Student: The target is a cyclic nucleotide-binding domain-containing protein.

Target sequence: MNIKIRNGIQVEANGGLIVEQAWLQYASGPLVRDGNIINVGEKIKIHLIIQGWKGMNDVISIGASERITTDEGQCLLEATDMFADYATLSLQAVQKISLSAVIDNIDRLVDYFKVDFRIWSKMYREQEITGYYQFHI

Starting binder: MNIKNFTLEELLEALREELNGDDYKEFYEIYESLVKEYSDEEELTEEVRFFLGFFLSGERVVP

The predicted pose of the binder on its target:
Amino acid sequence: MNIKIRNGIQVEANGGLIVEQAWLQYASGPLVRDGNIINVGEKIKIHLIIQGWKGMNDVISIGASERITTDEGQCLLEATDMFADYATLSLQAVQKISLSAVIDNIDRLVDYFKVDFRIWSKMYREQEITGYYQFHI
Amino acid sequence: MNIKNFTLEELLEALREELNGDDYKEFYEIYESLVKEYSDEEELTEEVRFFLGFFLSGERVVP
């Protein structure tokens, strides 16, 4: 098992889940370098490779939430369930999940942004991943 | 495909043979990022192997 968590991403995996890999990448393709300095207006994604999801007949129903806050605690975005409109998904497909974030406009100086995320099974309630990462502009 | 023991040359050949056009374009951007970050060939090879394996391992989910 080759665990590699990049970009200072913090994860906690429960219910037999393991986050094998995680990294930040621009939606345009390039990797976000360690240090996590990104350009305003460019979309980034956190990618996670997750082992251990429980399914029923090779399908699963999951949820994901994301919250972006500034260094002073201002909430810029909160998504309660990014999979709310999805039916069940392939158990194999949910091993690889990506969540997007972008900061479009800044009207004040912010030292860093924090993205808190959660990914959970709707079928096996003890299976969840919580975590966060930070970035600078 | 098992790329665990591929050399860098073998990984780049697998890249050209196995990825469709969109995946190839995305991986090329990743590869250029890795070349800029890693001067040690063994480290570069391990990173290339990881990201190529990510593309080869099937479906992914983006909400």
């Amino acid at each position: 098992m080759n665990i590699k968590i990049r970009n200072g991403i913090q994860v906690e995996a429960n219910g037999g889940l393991i986050v094998e890999q995680a990294w930040l990448q621009y939606a345009s393709g390039p990797l976000v370098r360690d240090g996590n300095i990104i350009n305003v207006g460019e979309k980034i994604k956190i990618h996670l490779i997750i082992q251990g999801w429980k399914g029923m007949n090779d399908v699963i129903s999951i949820g994901a939430s994301e919250r972006i806050t500034t260094d002073e605690g201002q909430c810029l975005l909160e998504a309660t369930d990014m999979f709310a409109d999805y039916a069940t998904l392939s158990l194999q497909a949910v091993q690889k999940i990506s969540l997007s974030a972008v900061i479009d406009n800044i009207d004040r100086l912010v030292d860093y942004f924090k993205v808190d995320f959660r990914i959970w099974s709707k079928m096996y309630r003890e299976q969840e991943i919580t975590g966060y990462y930070q970035f600078h502009i | 495909m098992n790329i665990k023991n591929f050399t860098l040359e073998e990984l780049l050949e697998a890249l050209r043979e196995e990825l469709n056009g969109d995946d190839y374009k995305e991986f090329y951007e990743i590869y250029e990022s890795l070349v800029k970050e890693y001067s040690d060939e063994e480290e570069l090879t391990e990173e290339v192997r990881f990201f190529l394996g990510f593309f080869l391992s099937g479906e992914r989910v983006v909400p």

All structures and binding effects here are predictions from scoring modelled interfaces, not measurements.

What do Glu37Lys, Glu47Leu and Phe54Ile do to the binder?

Tutor: Glu37 lies near the target's like-charged Asp34, Glu47 forms salt bridges with its Lys4 and Arg6, and Phe54 rests against its Trp23, Ile49 and Lys96. The design scores below the start, which stays the running best. No reliable pose emerges, so lost charge pairing and aromatic packing are only possible causes.

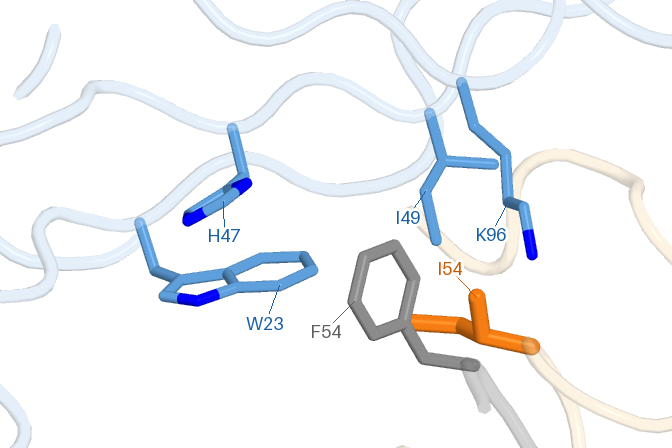
Phe54Ile is overlaid on the earlier pose, with the old side chain gray, the new one orange, and target Trp23, Ile49 and Lys96 blue. Each close-up shows one of several predicted models, with close polar atoms joined by dashes; the text counts only contacts that most of the models share.

Student: What about Phe51Glu?

Tutor: Phe51, in the binder's third helix, contacts target Arg6, Trp23 and Leu31. The mutation is a predicted loss. The binder's placement is uncertain, but a carboxylate probably suits this largely hydrophobic patch poorly.

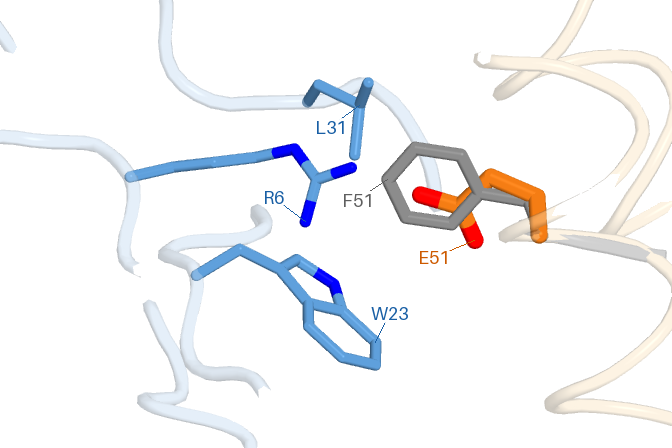
Phe51Glu is overlaid on the earlier pose beside target Arg6, Trp23 and Leu31.

Student: And Phe54Tyr?

Tutor: One helical turn along, Phe54 lies against target Trp23, Ile49 and Lys96, with a backbone hydrogen bond to that lysine. Tyrosine scores above it and enters the running best. The ring keeps the same contacts, and its hydroxyl has no evident partner, so the contacts don't explain the gain.

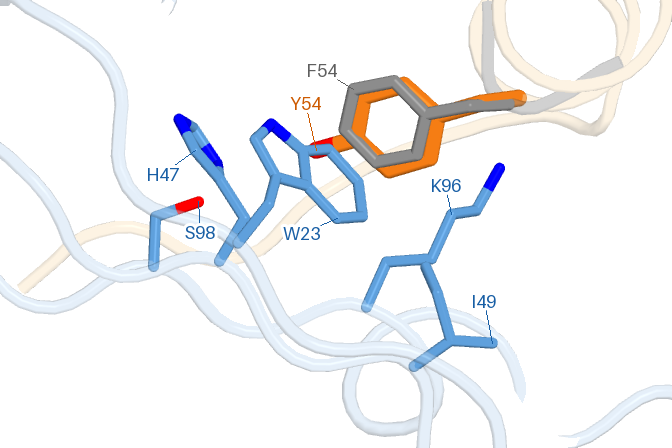
Phe54Tyr is shown with target Trp23, His47, Ile49 and Lys96.

Student: What happens with Pro63Val?

Tutor: Pro63 ends the binder's short strand, among target Met82, Phe83, Tyr86 and Leu99. This is a large predicted gain, and it carries forward. Valine keeps that packing and adds backbone hydrogen bonds with target Ser98 and Ser100. Proline lacks a backbone NH, so valine likely lets the two strands pair further, outweighing the backbone bonds that binder Tyr54 and Gly58 lose to target Lys96.

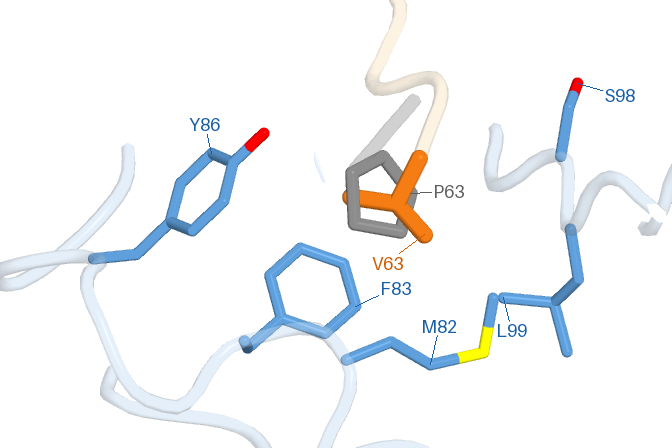
Pro63Val is shown among target Met82, Phe83, Tyr86, Ser98 and Leu99.

Student: How do Glu29Thr, Glu47Tyr and Val61Ile fare together?

Tutor: Glu29 touches the target loop at Gly29 and Pro30, and Glu47 pairs with target Lys4 and Arg6. Val61, on the strand, nestles among target Phe83, Leu89, Ala93 and Val94. The design scores far below the running best and cannot be placed with confidence. Lost salt bridges or crowding by the larger isoleucine could contribute.

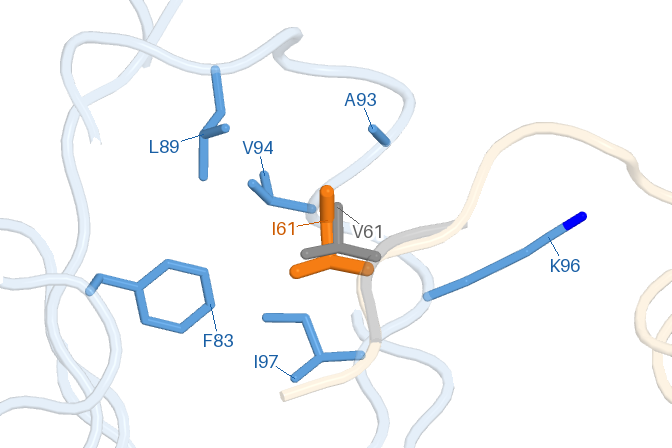
Val61Ile is shown with target Phe83, Leu89, Ala93 and Val94.

Student: What about Ser33Ile with Tyr38Gln?

Tutor: Ser33, in the second helix, touches target Leu31 and hydrogen-bonds to its backbone. Tyr38, in the following loop, hydrogen-bonds to target Lys4. The pair is predicted to bind much worse. Ile33 still touches the leucine but has no hydroxyl to offer, and Gln38 finds no lasting partner. Either missing hydrogen bond may matter.

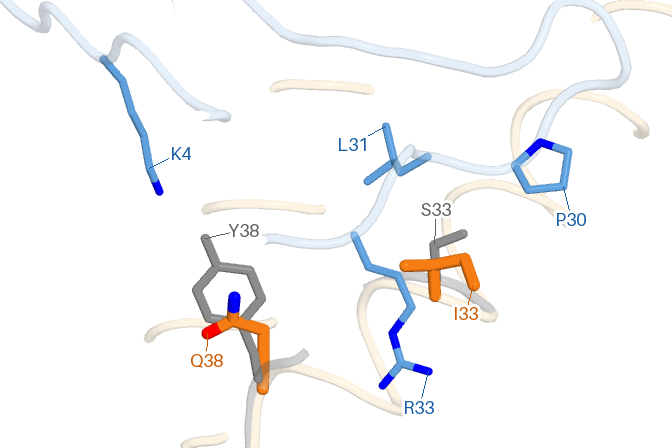
Ser33Ile and Tyr38Gln are shown with target Lys4, Pro30, Leu31 and Arg33.

Student: And Glu29Ser with Val62Glu?

Tutor: Glu29 sits against target Gly29 and Pro30, and Val62 against target Lys45 and Ser98. This design scores above the running best and replaces it. Ser29 keeps the loop contacts, while Glu62 retains its neighbors and adds a salt bridge to Lys45. That charge pair plausibly offsets a hydrogen bond lost between binder Val63 and target Ser100, though neither mutation is tested alone.

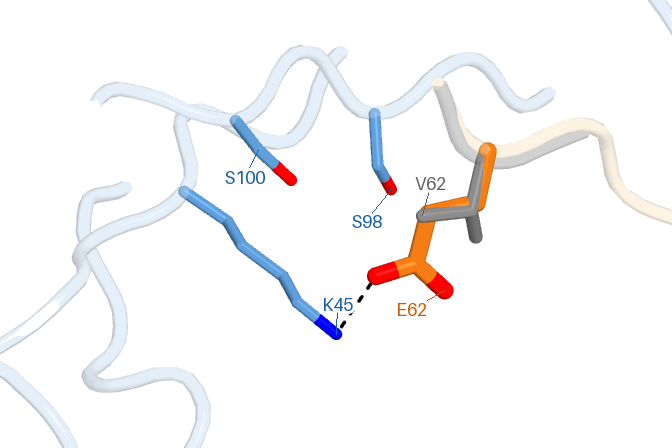
Val62Glu is shown with target Lys45, Ser98 and Ser100.

Student: What does Glu37Met do?

Tutor: Glu37, at the end of the second helix, sits near the negative charge of target Asp34. The result is a large predicted loss, with no dependable pose. Removing a like charge would ordinarily seem helpful, and there are no new contacts to explain the outcome.

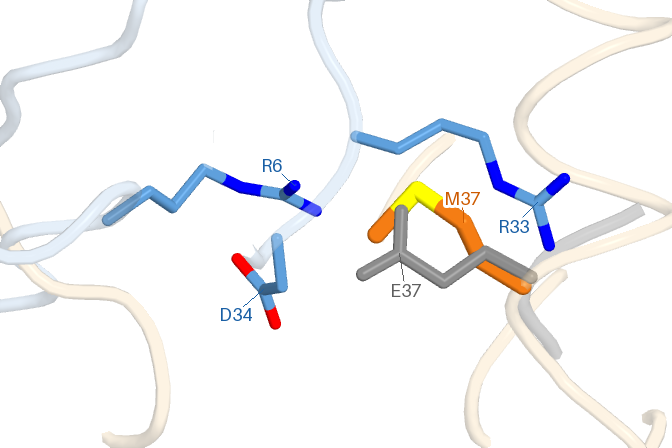
Glu37Met is overlaid on the earlier pose near target Arg6, Arg33 and Asp34.

Student: Suppose Leu15Ala and Lys36Glu accompany Glu37Met?

Tutor: Leu15, in the first helix, has no consistent target contact. Lys36 grazes target Arg33, and Glu37 is still near target Asp34. The combination is predicted to bind better, so all three join the running best. Ala15 stays out of contact, Glu36 forms a salt bridge with Arg33, and both Glu36 and Met37 lie against that arginine. Binder Val63 also regains its lost bond to target Ser100. The charge reversal may create a setting that suits methionine, but the individual contributions are unresolved.

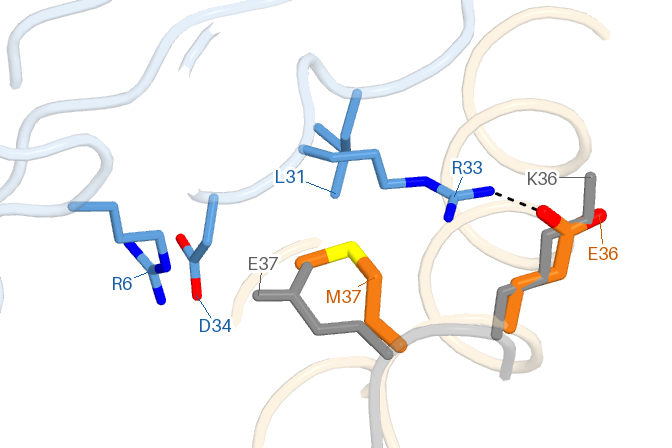
Glu37Met and Lys36Glu are shown with target Arg6, Leu31, Arg33 and Asp34.

Student: How about Glu36Arg, Tyr54Asn and Val61Ile?

Tutor: Glu36 pairs with target Arg33, Tyr54 covers target Trp23, Ile49 and Lys96, and Val61 occupies the hydrophobic pocket beside target Phe83. The design scores far below the running best. Arg36 now faces another positive charge, Asn54 has a backbone bond to Lys96 but none of the ring's packing, and Ile61 loses target Val94. Binder Glu59 also loses its contacts. Repulsion and poorer packing probably both contribute.

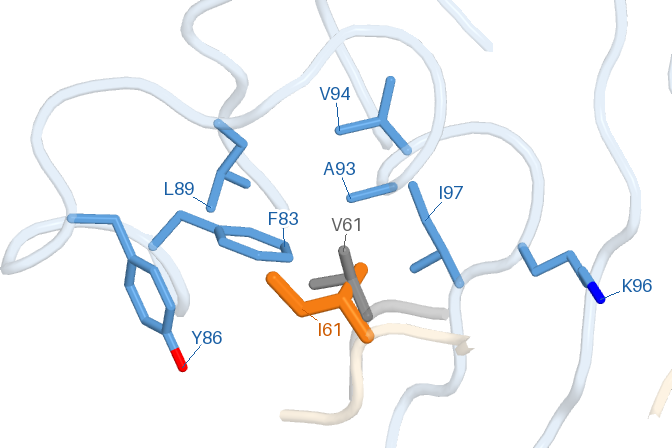
Val61Ile is shown among target Phe83, Tyr86, Leu89, Ala93 and Val94.

Student: What about Phe51Leu and Glu62Leu?

Tutor: Phe51 rests on target Trp23 and Leu31, while Glu62 pairs with target Lys45. Together the mutations bring a large predicted loss. Leu51 makes no stable contact, suggesting that hydrophobicity without the ring's reach is insufficient. Leu62 still touches target Lys45 and Ser98 but cannot form the salt bridge. Binder Glu26 pairs with that lysine instead, apparently without making up the difference.

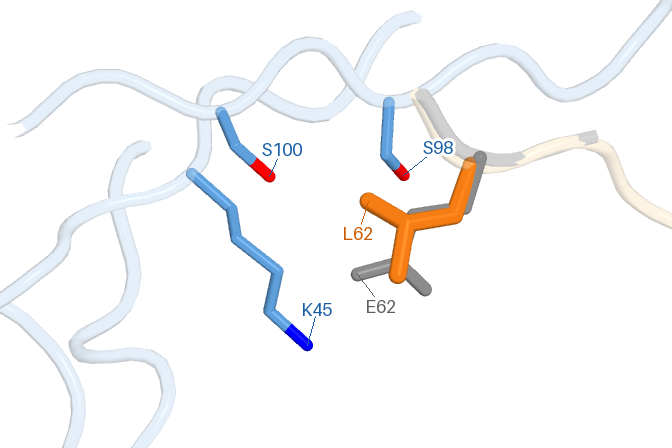
Glu62Leu is shown with target Lys45, Ser98 and Ser100.

Student: And Glu47Tyr, Tyr54Phe and Val61Gln?

Tutor: Glu47 bridges target Lys4 and Arg6, Tyr54 lies on the patch around target Trp23, and Val61 fills its pocket. This design is predicted to bind much worse. Tyr47 leans on Arg6 without the salt bridges, while Phe54 preserves the ring's packing. Gln61 keeps the strand pairing but loses target Ala93 and Val94, probably because a polar amide fits that pocket poorly.

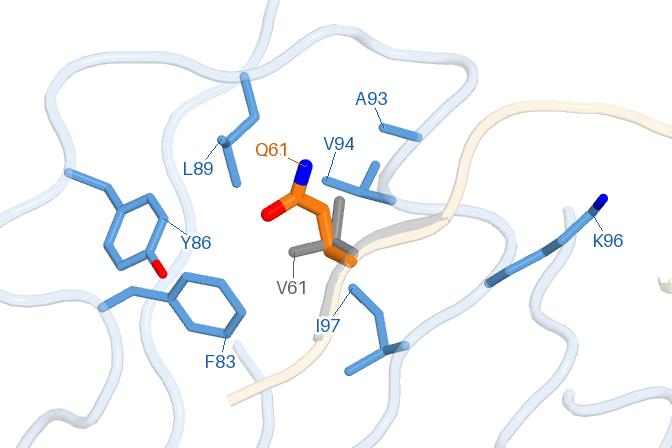
Val61Gln is shown with target Phe83, Leu89, Ala93 and Val94.

Student: What comes of Phe50Gln with Ser57Tyr?

Tutor: Phe50, in the third helix, spans target Arg6, Gln21, Trp23 and Ile49, and loop residue Ser57 hydrogen-bonds to target Lys96. The pair scores below the running best. Gln50 makes only a hydrogen bond to Arg6, and Tyr57 has a backbone bond to Lys96. Binder Val61 also loses target Leu89 and Ala93. The missing aromatic packing is a plausible cause, though the two mutations cannot be separated.

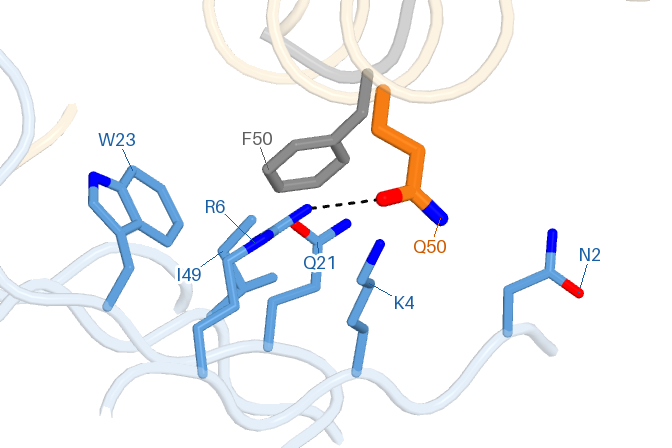
Phe50Gln is shown with target Arg6, Gln21, Trp23 and Ile49.

Student: How do Glu59Ser, Val61Ser and Val63Tyr fare?

Tutor: Loop residue Glu59 hydrogen-bonds to target Ser90 and touches target Ala93. Both valines tuck against target Phe83 while pairing with the target's strand. The predicted loss is large. Ser59 shifts to target Gln95, Ser61 only brushes Ala93, and Tyr63 lies against target Tyr86 and Leu89. The strand pairing disappears, perhaps because serine is too small and polar for one site and tyrosine too bulky for the other.

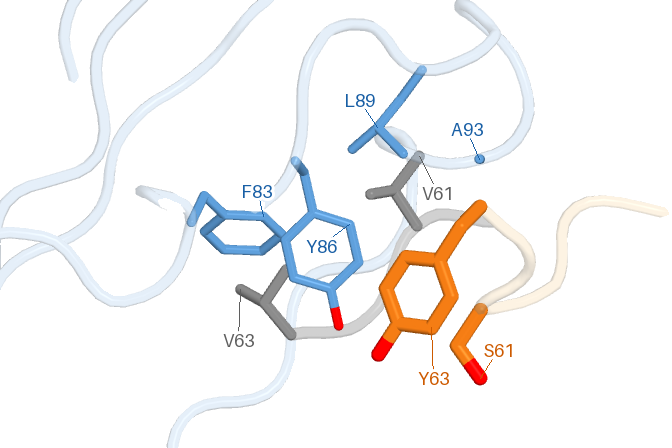
Val63Tyr and Val61Ser are shown near target Phe83, Tyr86, Leu89 and Ala93, with the old binder overlaid on the new pose.

Student: What about Met37Glu and Phe51Trp?

Tutor: Met37 contacts target Arg33, and Phe51 contacts target Trp23 and Leu31. The design scores far below the running best. Glu37 gains a salt bridge to target Arg6, and Trp51 keeps the old ring's partners. However, binder Leu34, Glu36 and Phe50 lose their packing against target Leu31, Arg33 and Arg6, respectively. The larger ring may displace its neighbors, although losing methionine could also matter.

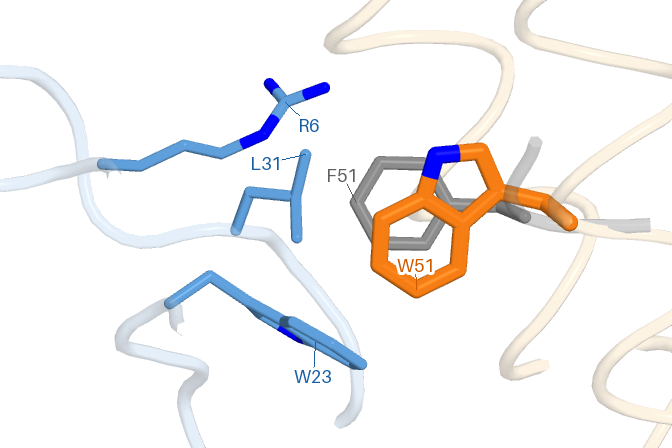
Phe51Trp is shown with target Arg6, Trp23 and Leu31.

Student: And Leu34Gln, Glu59Asp and Val61Lys?

Tutor: Leu34 meets target Leu31, Glu59 reaches target Ser90 and Ala93, and Val61 sits in the hydrophobic pocket. These are predicted to bind much worse. Gln34 only skims Leu31, and the shorter Asp59 loses the Ser90 hydrogen bond. Lys61 keeps the backbone pairing and touches target Phe83, Tyr86 and Leu89, but loses Ala93 and Val94. A charge in such nonpolar surroundings is likely costly.

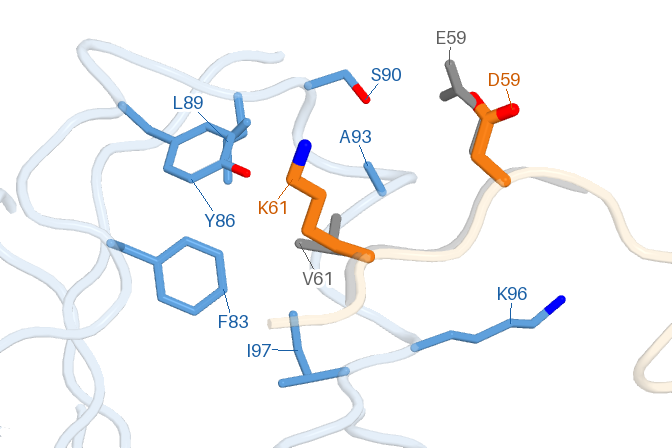
Val61Lys and Glu59Asp are shown with target Phe83, Tyr86, Leu89, Ser90 and Ala93.

Student: What does Glu47Tyr do by itself?

Tutor: It replaces the third-helix carboxylate that pairs with target Lys4 and Arg6, and the result is a predicted loss. Tyr47 rests against target Ile3 instead. Hydrogen bonds appear from binder Tyr38 to target Arg6 and from binder Tyr54 to target His47, but they seem not to compensate for the salt bridges.

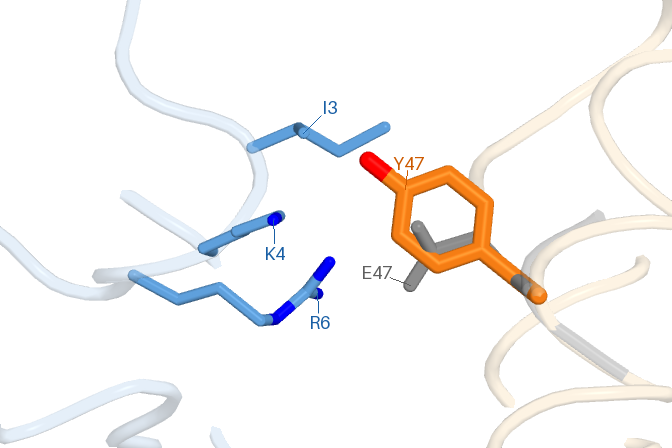
Glu47Tyr is shown with target Ile3, Lys4 and Arg6.

Student: Which design is best overall?

Tutor: The one carrying Leu15Ala, Glu29Ser, Lys36Glu, Glu37Met, Phe54Tyr, Val62Glu and Pro63Val. It scores far above the start, and its interface is predicted with confidence.

Final binder: MNIKNFTLEELLEAAREELNGDDYKEFYSIYESLVEMYSDEEELTEEVRFFLGYFLSGERVEV

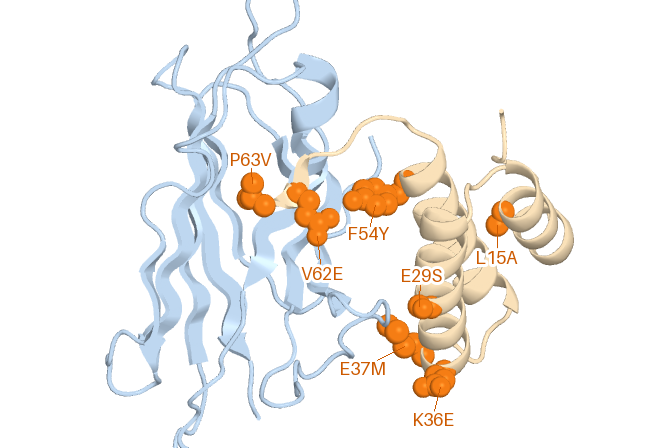
The final complex shows the target in pale blue and the binder in pale orange, with side chains that differ from the start as orange spheres.

Student: So what does this target want from a binder?

Tutor: The predictions favor a terminal strand that pairs with the backbone of target Lys96, Ser98 and Ser100, with compact valines at binder positions 61 and 63 facing the hydrophobic surface around target Phe83. On the third helix, they favor aromatic Phe50, Phe51 and Tyr54 around target Trp23. On the second, Ile30, Ser33 and Leu34 meet target Leu31, with serine supplying a hydrogen bond.

Around that core, acidic side chains are preferred opposite the target's positive ones: binder Glu47 with Lys4 and Arg6, Glu62 with Lys45, and Glu36 with Arg33. Binder Met37 is favored only in the company of Glu36 and Ala15.

Single mutations argue against proline at binder position 63, glutamate at 51 and tyrosine at 47. With less certainty, the combined designs argue against resizing Phe51, removing the rings at 50 or 54, or putting anything larger, polar or charged at 61.